# Nanobody mutations against an MmcB-related protein

The starting design is a nanobody modelled against a protein from Alphaproteobacteria related to the DNA repair protein MmcB, or possibly one domain of it. All structures and binding effects here are model predictions, and experiments might show otherwise.

Target: MTRGAARLFEDLGCAVVTEFTLANGRRADVAALAADGGISLVEVKSGVPDFRADAKWSEYLDFCDSLYFAVAPTFPLDLLPGAAICGVILADAWEATILRPAPVQRLAAARRRAMTIRIARVAASRLRAFTDPRL

Starting nanobody: QVQLQESGGGLVQPGGSLRLSCAASGSISSVYLMGWYRQPPGKQREWVATITSSGRTHYADSVKGRFAISRDNAKNTVYLQMNDLKPEDTAVYYCNAFRPPYTSWGQGTQVTVSS

Modelled complex:
Amino acid sequence: MTRGAARLFEDLGCAVVTEFTLANGRRADVAALAADGGISLVEVKSGVPDFRADAKWSEYLDFCDSLYFAVAPTFPLDLLPGAAICGVILADAWEATILRPAPVQRLAAARRRAMTIRIARVAASRLRAFTDPRL
Amino acid sequence: QVQLQESGGGLVQPGGSLRLSCAASGSISSVYLMGWYRQPPGKQREWVATITSSGRTHYADSVKGRFAISRDNAKNTVYLQMNDLKPEDTAVYYCNAFRPPYTSWGQGTQVTVSS
């Protein structure tokens, strides 16, 4: 599901970082940075136990303009937060589409700047590690 | 920030066909996921179909094999061909354009399937 969600946002012109750690220590499955600075976060939920174990998913809302849950076609959609809070992505291992678009709550300028810098630093660090691995 | 306008709705008998059009005010060619959603009477809006910028399509199970989404990027237009219409397809149909993180909705066009 993560690959499908990441590819969806890449195909829509975003730069994507997976397994992205926020300043509060939580890790989003996908962070997507649009060309205009828009930030979307995606949380992949593999099933009902996975969703119910995450009591703090609302904390992601402070770090994005839009939040999505990515779920398989068999996931009970009624369990997810309503349309006023998040969007829903229907995903498999290779593909994804928007089942329900997320509302936008624009980040404050300081938080947007911090998130943009953090995304850039994580991406640059991973690229350096890939191209110049240290033993 | 595209503006969207649907057309082609109307009254049709069961088993009939309609073709919906969605005209966009700007280019949809490279970064927009386009889609159709519908709101049946007394129900919440539900997903019908999406089409990627590369032309890949996805459909809700309830419409697979009967509906076809297409896009003409040169005309900035998305279509929904609806065949073998059923009373359950009665709804206001909305065009949607998604460019992260933002989405745009059309005003909607009424489709009524009734004897």

Residues are numbered sequentially along each chain, without an antibody numbering scheme.

The nanobody's CDR3 lays F98 and P100 against target helix residues F9 and L12, while its P101 backbone hydrogen-bonds to target S66 and its Y102 reaches target V104 and R106. CDR2 meets target E95 and T97. Framework residues Y37 and W47 lie along the target strand containing I98. Each mutant is compared with the incumbent, the best design so far.

## P100I and Y102F

Here's what P100I with Y102F does to this binder: it sharply lowers predicted affinity. Binder P100 had rested against target F9, L12 and C14, and Y102 had hydrogen-bonded to target R106. The pair removes a rigid ring and a hydroxyl from CDR3, but the mutant cannot be placed reliably, and the two effects cannot be separated here.

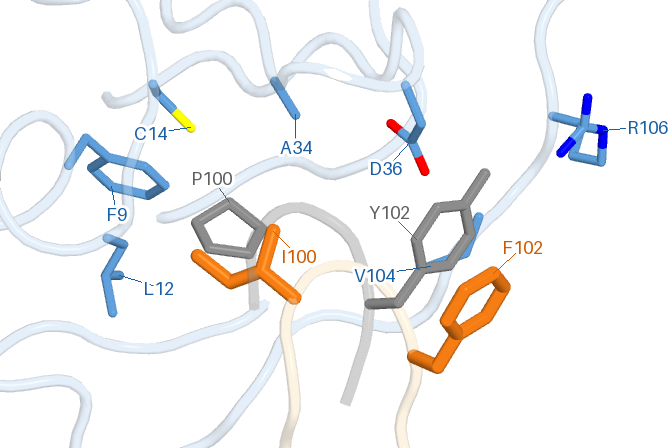
P100I and Y102F near target F9, L12, C14, V104 and R106, with old side chains gray, new ones orange and target residues blue. Here and below, any dashes link polar atoms that lie close in one sampled model; the text follows the consensus of the predictions, so the two can differ.

## P100Q

Once P100Q is introduced, the nanobody is predicted to bind far more weakly. No dependable pose emerges. Glutamine is flexible and polar, plausibly a poor substitute for proline beside the largely nonpolar target F9, L12 and C14.

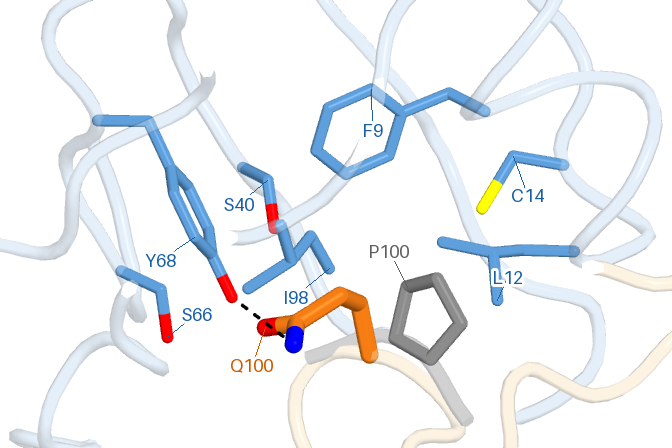
P100Q near target F9, L12 and C14.

## R56N and P101D

The binder with R56N and P101D falls far below the incumbent in predicted affinity, and its placement is uncertain. Asparagine cannot keep binder R56's salt bridge to target E95. Aspartate puts a negative charge where binder P101 touched target G38 and the acidic D65. Either could contribute.

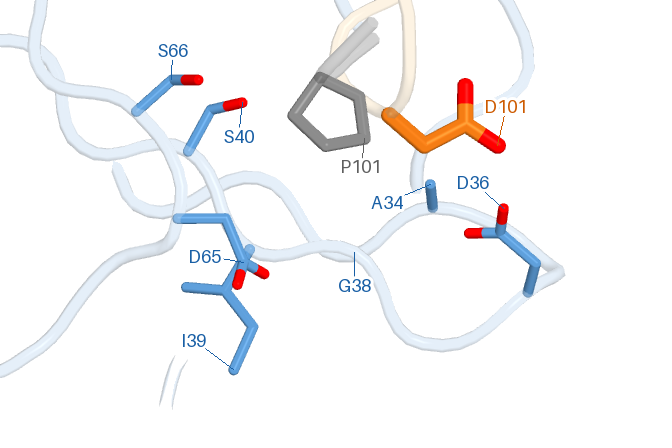
P101D, with the mutant laid onto the earlier design's pose, near target G38, D65 and S66.

## H58K

Here's my read on H58K: probably a gain in affinity. In CDR2, histidine's hydrogen bond to target E95 becomes a lysine salt bridge, and contact with target T97 remains. Binder R56 loses its own bridge to E95 in this model, so lysine may simply be the better-placed partner. H58K is carried forward.

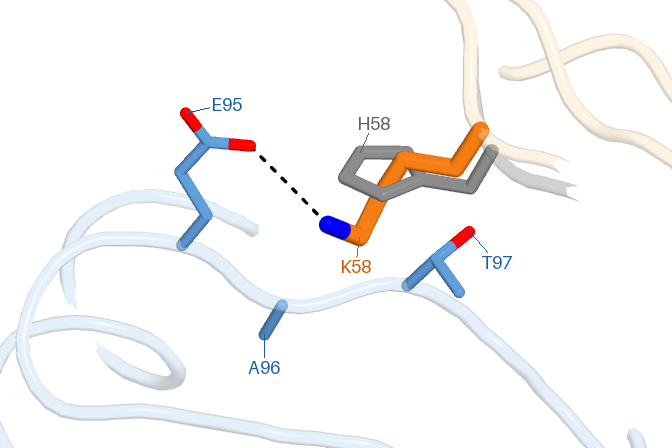
H58K beside target E95 and T97.

## S54K

S54K is likely an improvement in binding. Neither serine nor lysine at this CDR2 position holds a steady contact with the target, so the contacts do not explain the gain. S54K joins H58K in the incumbent.

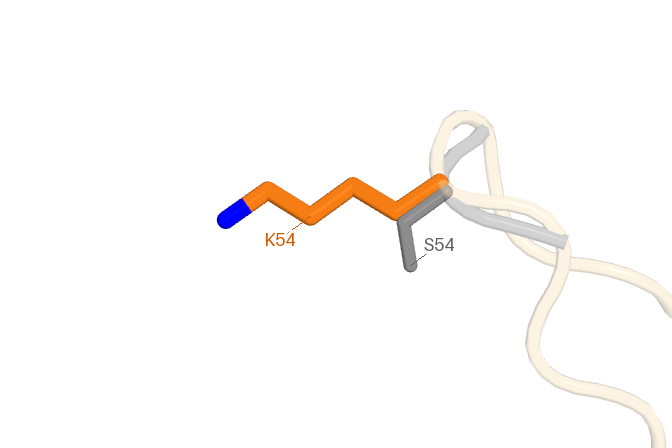
S54K, with no target residue close enough to be drawn.

## P100H

Here's what P100H does to this binder: it greatly reduces computed affinity. Histidine keeps target F9 and C14, reaches G38 and hydrogen-bonds to S40, but leaves L12. Binder F98 trades target Y68 for target P101, and binder P101 loses target G38 and D65. The new hydrogen bond apparently cannot pay for the disturbed loop.

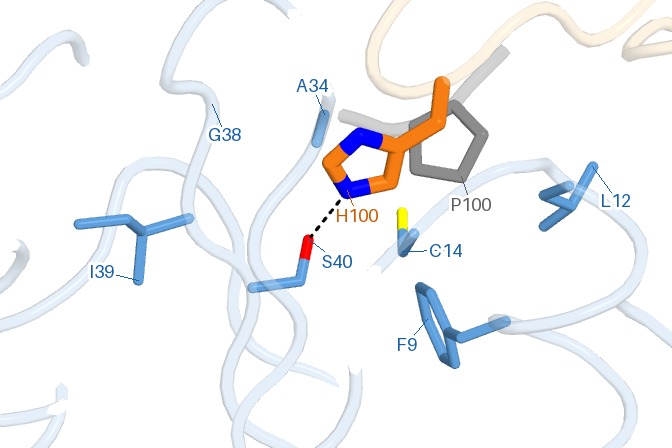
P100H among target F9, L12, C14, G38 and S40.

## L33I and T50P

Once L33I and T50P are introduced, the nanobody becomes a much weaker binder in the model, with no trustworthy pose. CDR1's L33 had nestled against target L12 and I98, and CDR2's T50 had hydrogen-bonded to target T97. Isoleucine branches closer to the backbone, while proline removes the hydroxyl and may distort the binder's strand. Neither is tested alone.

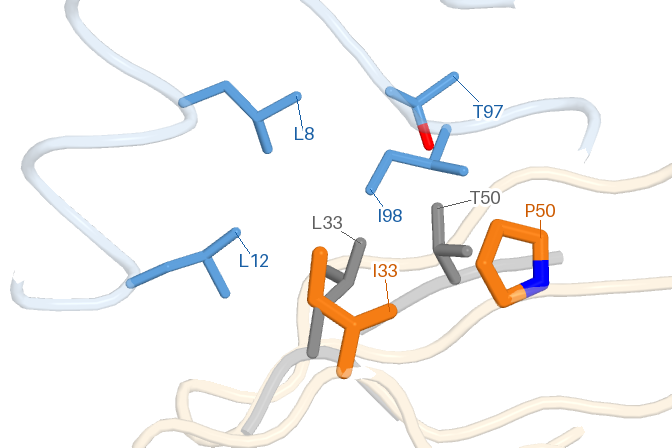
L33I and T50P near target L12, T97 and I98.

## P100N

The binder with P100N is predicted to underperform the incumbent badly. Asparagine only grazes the target F9, L12 and C14 patch that proline covered, and binder F98 loses target Y68. Binder K58 switches its salt bridge from target E95 to D92, while binder R56 approaches the like-charged target R7. Such distant changes suggest that the whole nanobody shifts.

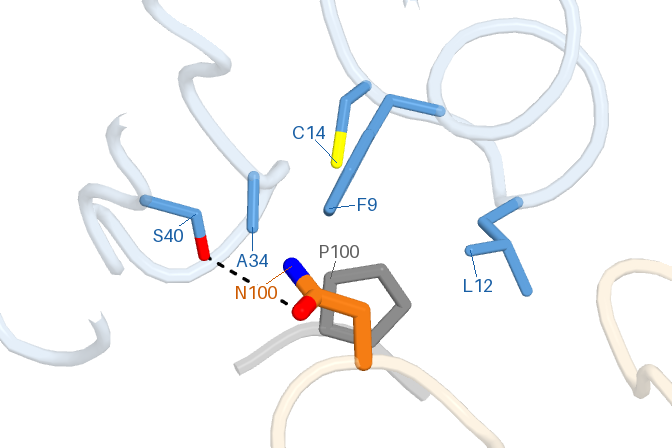
P100N near target F9, L12, C14, A34 and S40.

## P100I

Here's my read on P100I alone: probably a large loss in affinity. Isoleucine still meets target F9 and C14 but misses L12, and binder P101 loses target D65. Hydrophobic character alone does not seem to replace proline.

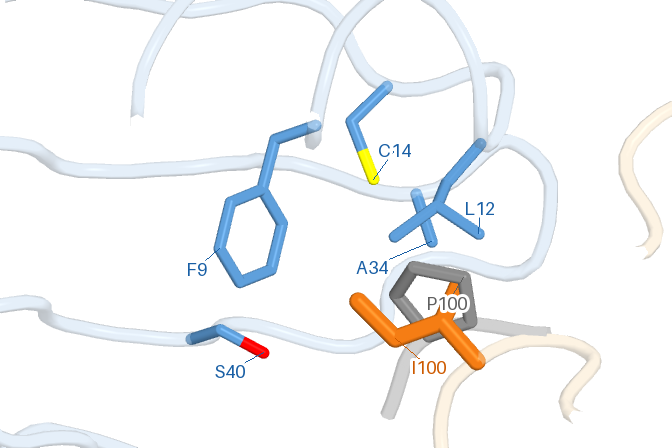
P100I near target F9, L12 and C14.

## S30I and Y102F

S30I with Y102F is likely a setback for binding. CDR1's S30 had brushed target D11, and isoleucine finds no lasting partner. Phenylalanine still lies against target V104 and R106 but lacks tyrosine's hydrogen bond to R106. That loss is a plausible cause, though S30I may share the cost.

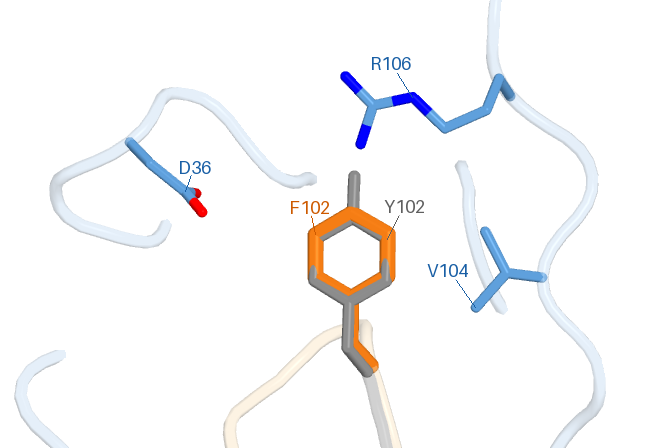
Y102F near target D36, V104 and R106.

## P100M

Here's what P100M does to this binder: it cuts predicted affinity steeply. Methionine retains target F9 and C14 but gives up L12, and binder F98 loses target Y68. As with the other replacements, the likely problem is losing proline's compact shape and its restraint on the backbone.

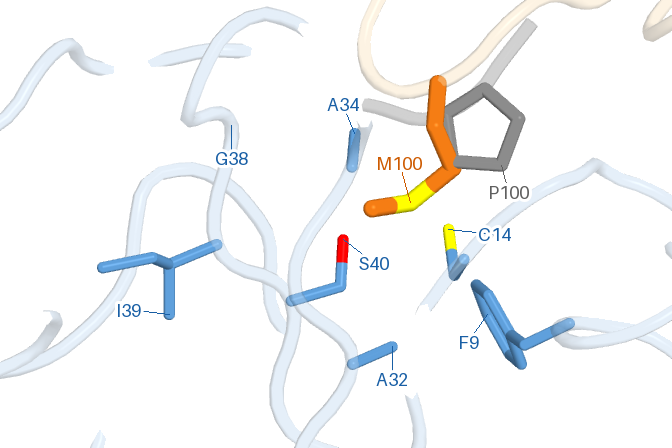
P100M among target F9, C14, A34 and S40.

## V31L and Y102W

Once V31L and Y102W are introduced, the nanobody becomes a tighter binder in the model. Leucine in CDR1 only skims target L12, as valine did, and now G13 too. Tryptophan keeps target V104 and R106, spreads onto D36 and D65, and hydrogen-bonds to D36 instead of R106. Binder P101 also gains target I39. The broad indole ring, with its NH donor, seems suited to these target loops, but its contribution is not isolated. Both mutations are carried forward.

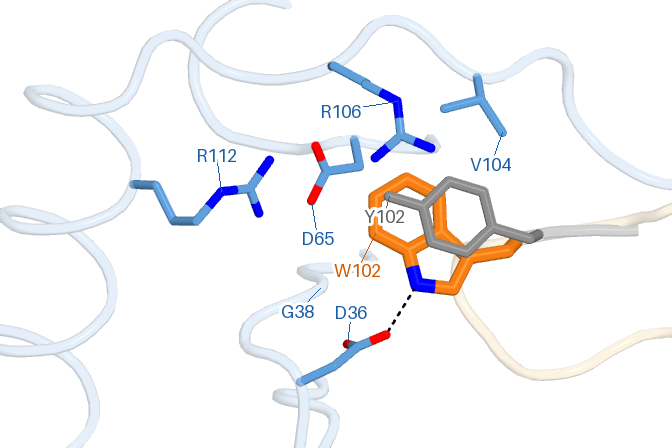
Y102W among target D36, D65, V104 and R106.

## R56H

The binder with R56H roughly matches the incumbent in predicted affinity. Binder R56, which bridges to target E95 again in the incumbent, gives way to a histidine that hydrogen-bonds to it. With binder K58 also serving E95, a charge here may be dispensable. The incumbent keeps R56.

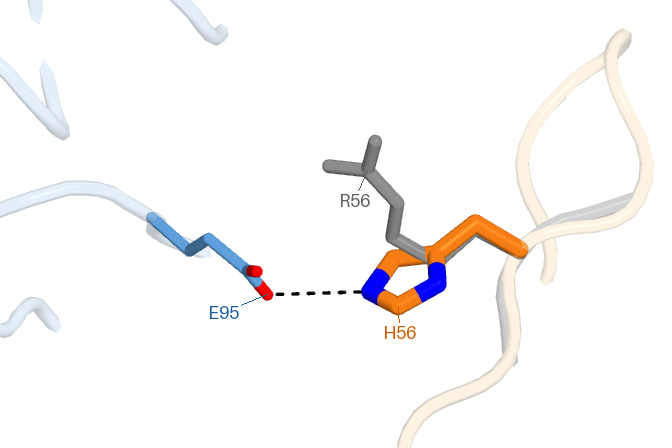
R56H beside target E95.

## P100H

Here's my read on P100H, now alongside L31 and W102: probably a large drop in affinity. Histidine again gains a hydrogen bond to target S40 and abandons L12. Binder L33 also loses target L12, binder Y37 loses target P101, and binder K58 sits less snugly against target E95. The disruption reaches well beyond CDR3.

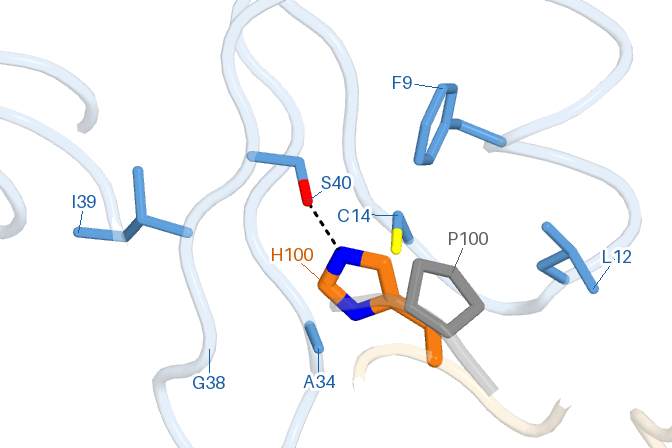
P100H near target F9, L12, C14, G38 and S40.

## L31A and W102S

L31A with W102S is likely a step back in binding. Alanine keeps a faint touch on target L12 but none on G13. Serine only brushes target V104, giving up tryptophan's contacts with D36, D65 and R106. Binder L33, F98 and P101 lose target L12, F9 and I39, respectively. Smaller side chains appear to loosen the interface, though the cost cannot be divided between them.

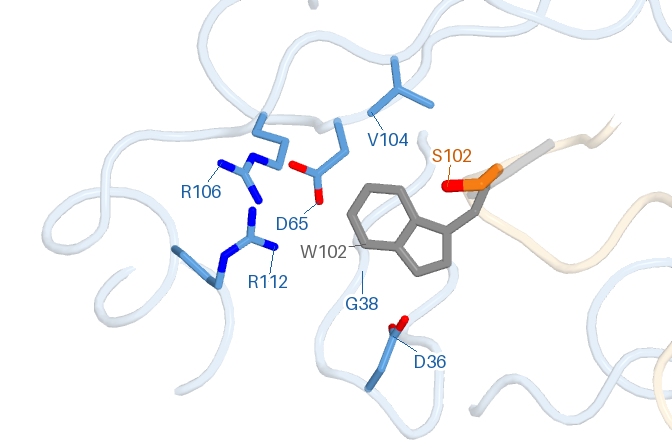
W102S near target D36, D65, V104 and R106.

## The final design

The best design carries V31L, S54K, H58K and Y102W. It has a confidently modelled interface and is predicted to bind far better than the start.

Final nanobody: QVQLQESGGGLVQPGGSLRLSCAASGSISSLYLMGWYRQPPGKQREWVATITSKGRTKYADSVKGRFAISRDNAKNTVYLQMNDLKPEDTAVYYCNAFRPPWTSWGQGTQVTVSS

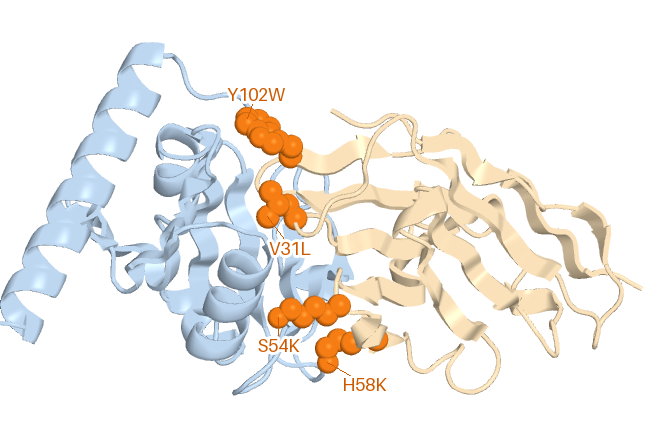
The final complex, with the target pale blue, the binder pale orange and side chains that differ from the start as orange spheres.

## What this target wants

The predictions favor proline at binder position 100, against target F9, L12 and C14, with nonpolar L33 and F98 sharing L12. They favor lysine at binder 58 for target E95, while 56 accepts arginine or histidine. Tryptophan at binder 102, spanning target D36, D65, V104 and R106, is favored together with L31. Binder K54 helps for reasons the contacts do not reveal.

The modelled interface also rests on binder Y37 and T50 hydrogen-bonding to the target strand at I98 and T97, aromatic W47 covering target L90, T97 and L99, binder P101 meeting target S66, and binder R99 pairing with target D36. None of these is varied alone.

Above all, the predictions argue against replacing binder P100, whether with a polar or a hydrophobic residue. They also disfavor shrinking binder 31 and 102 together, and the pairs S30I with Y102F, L33I with T50P, and R56N with P101D.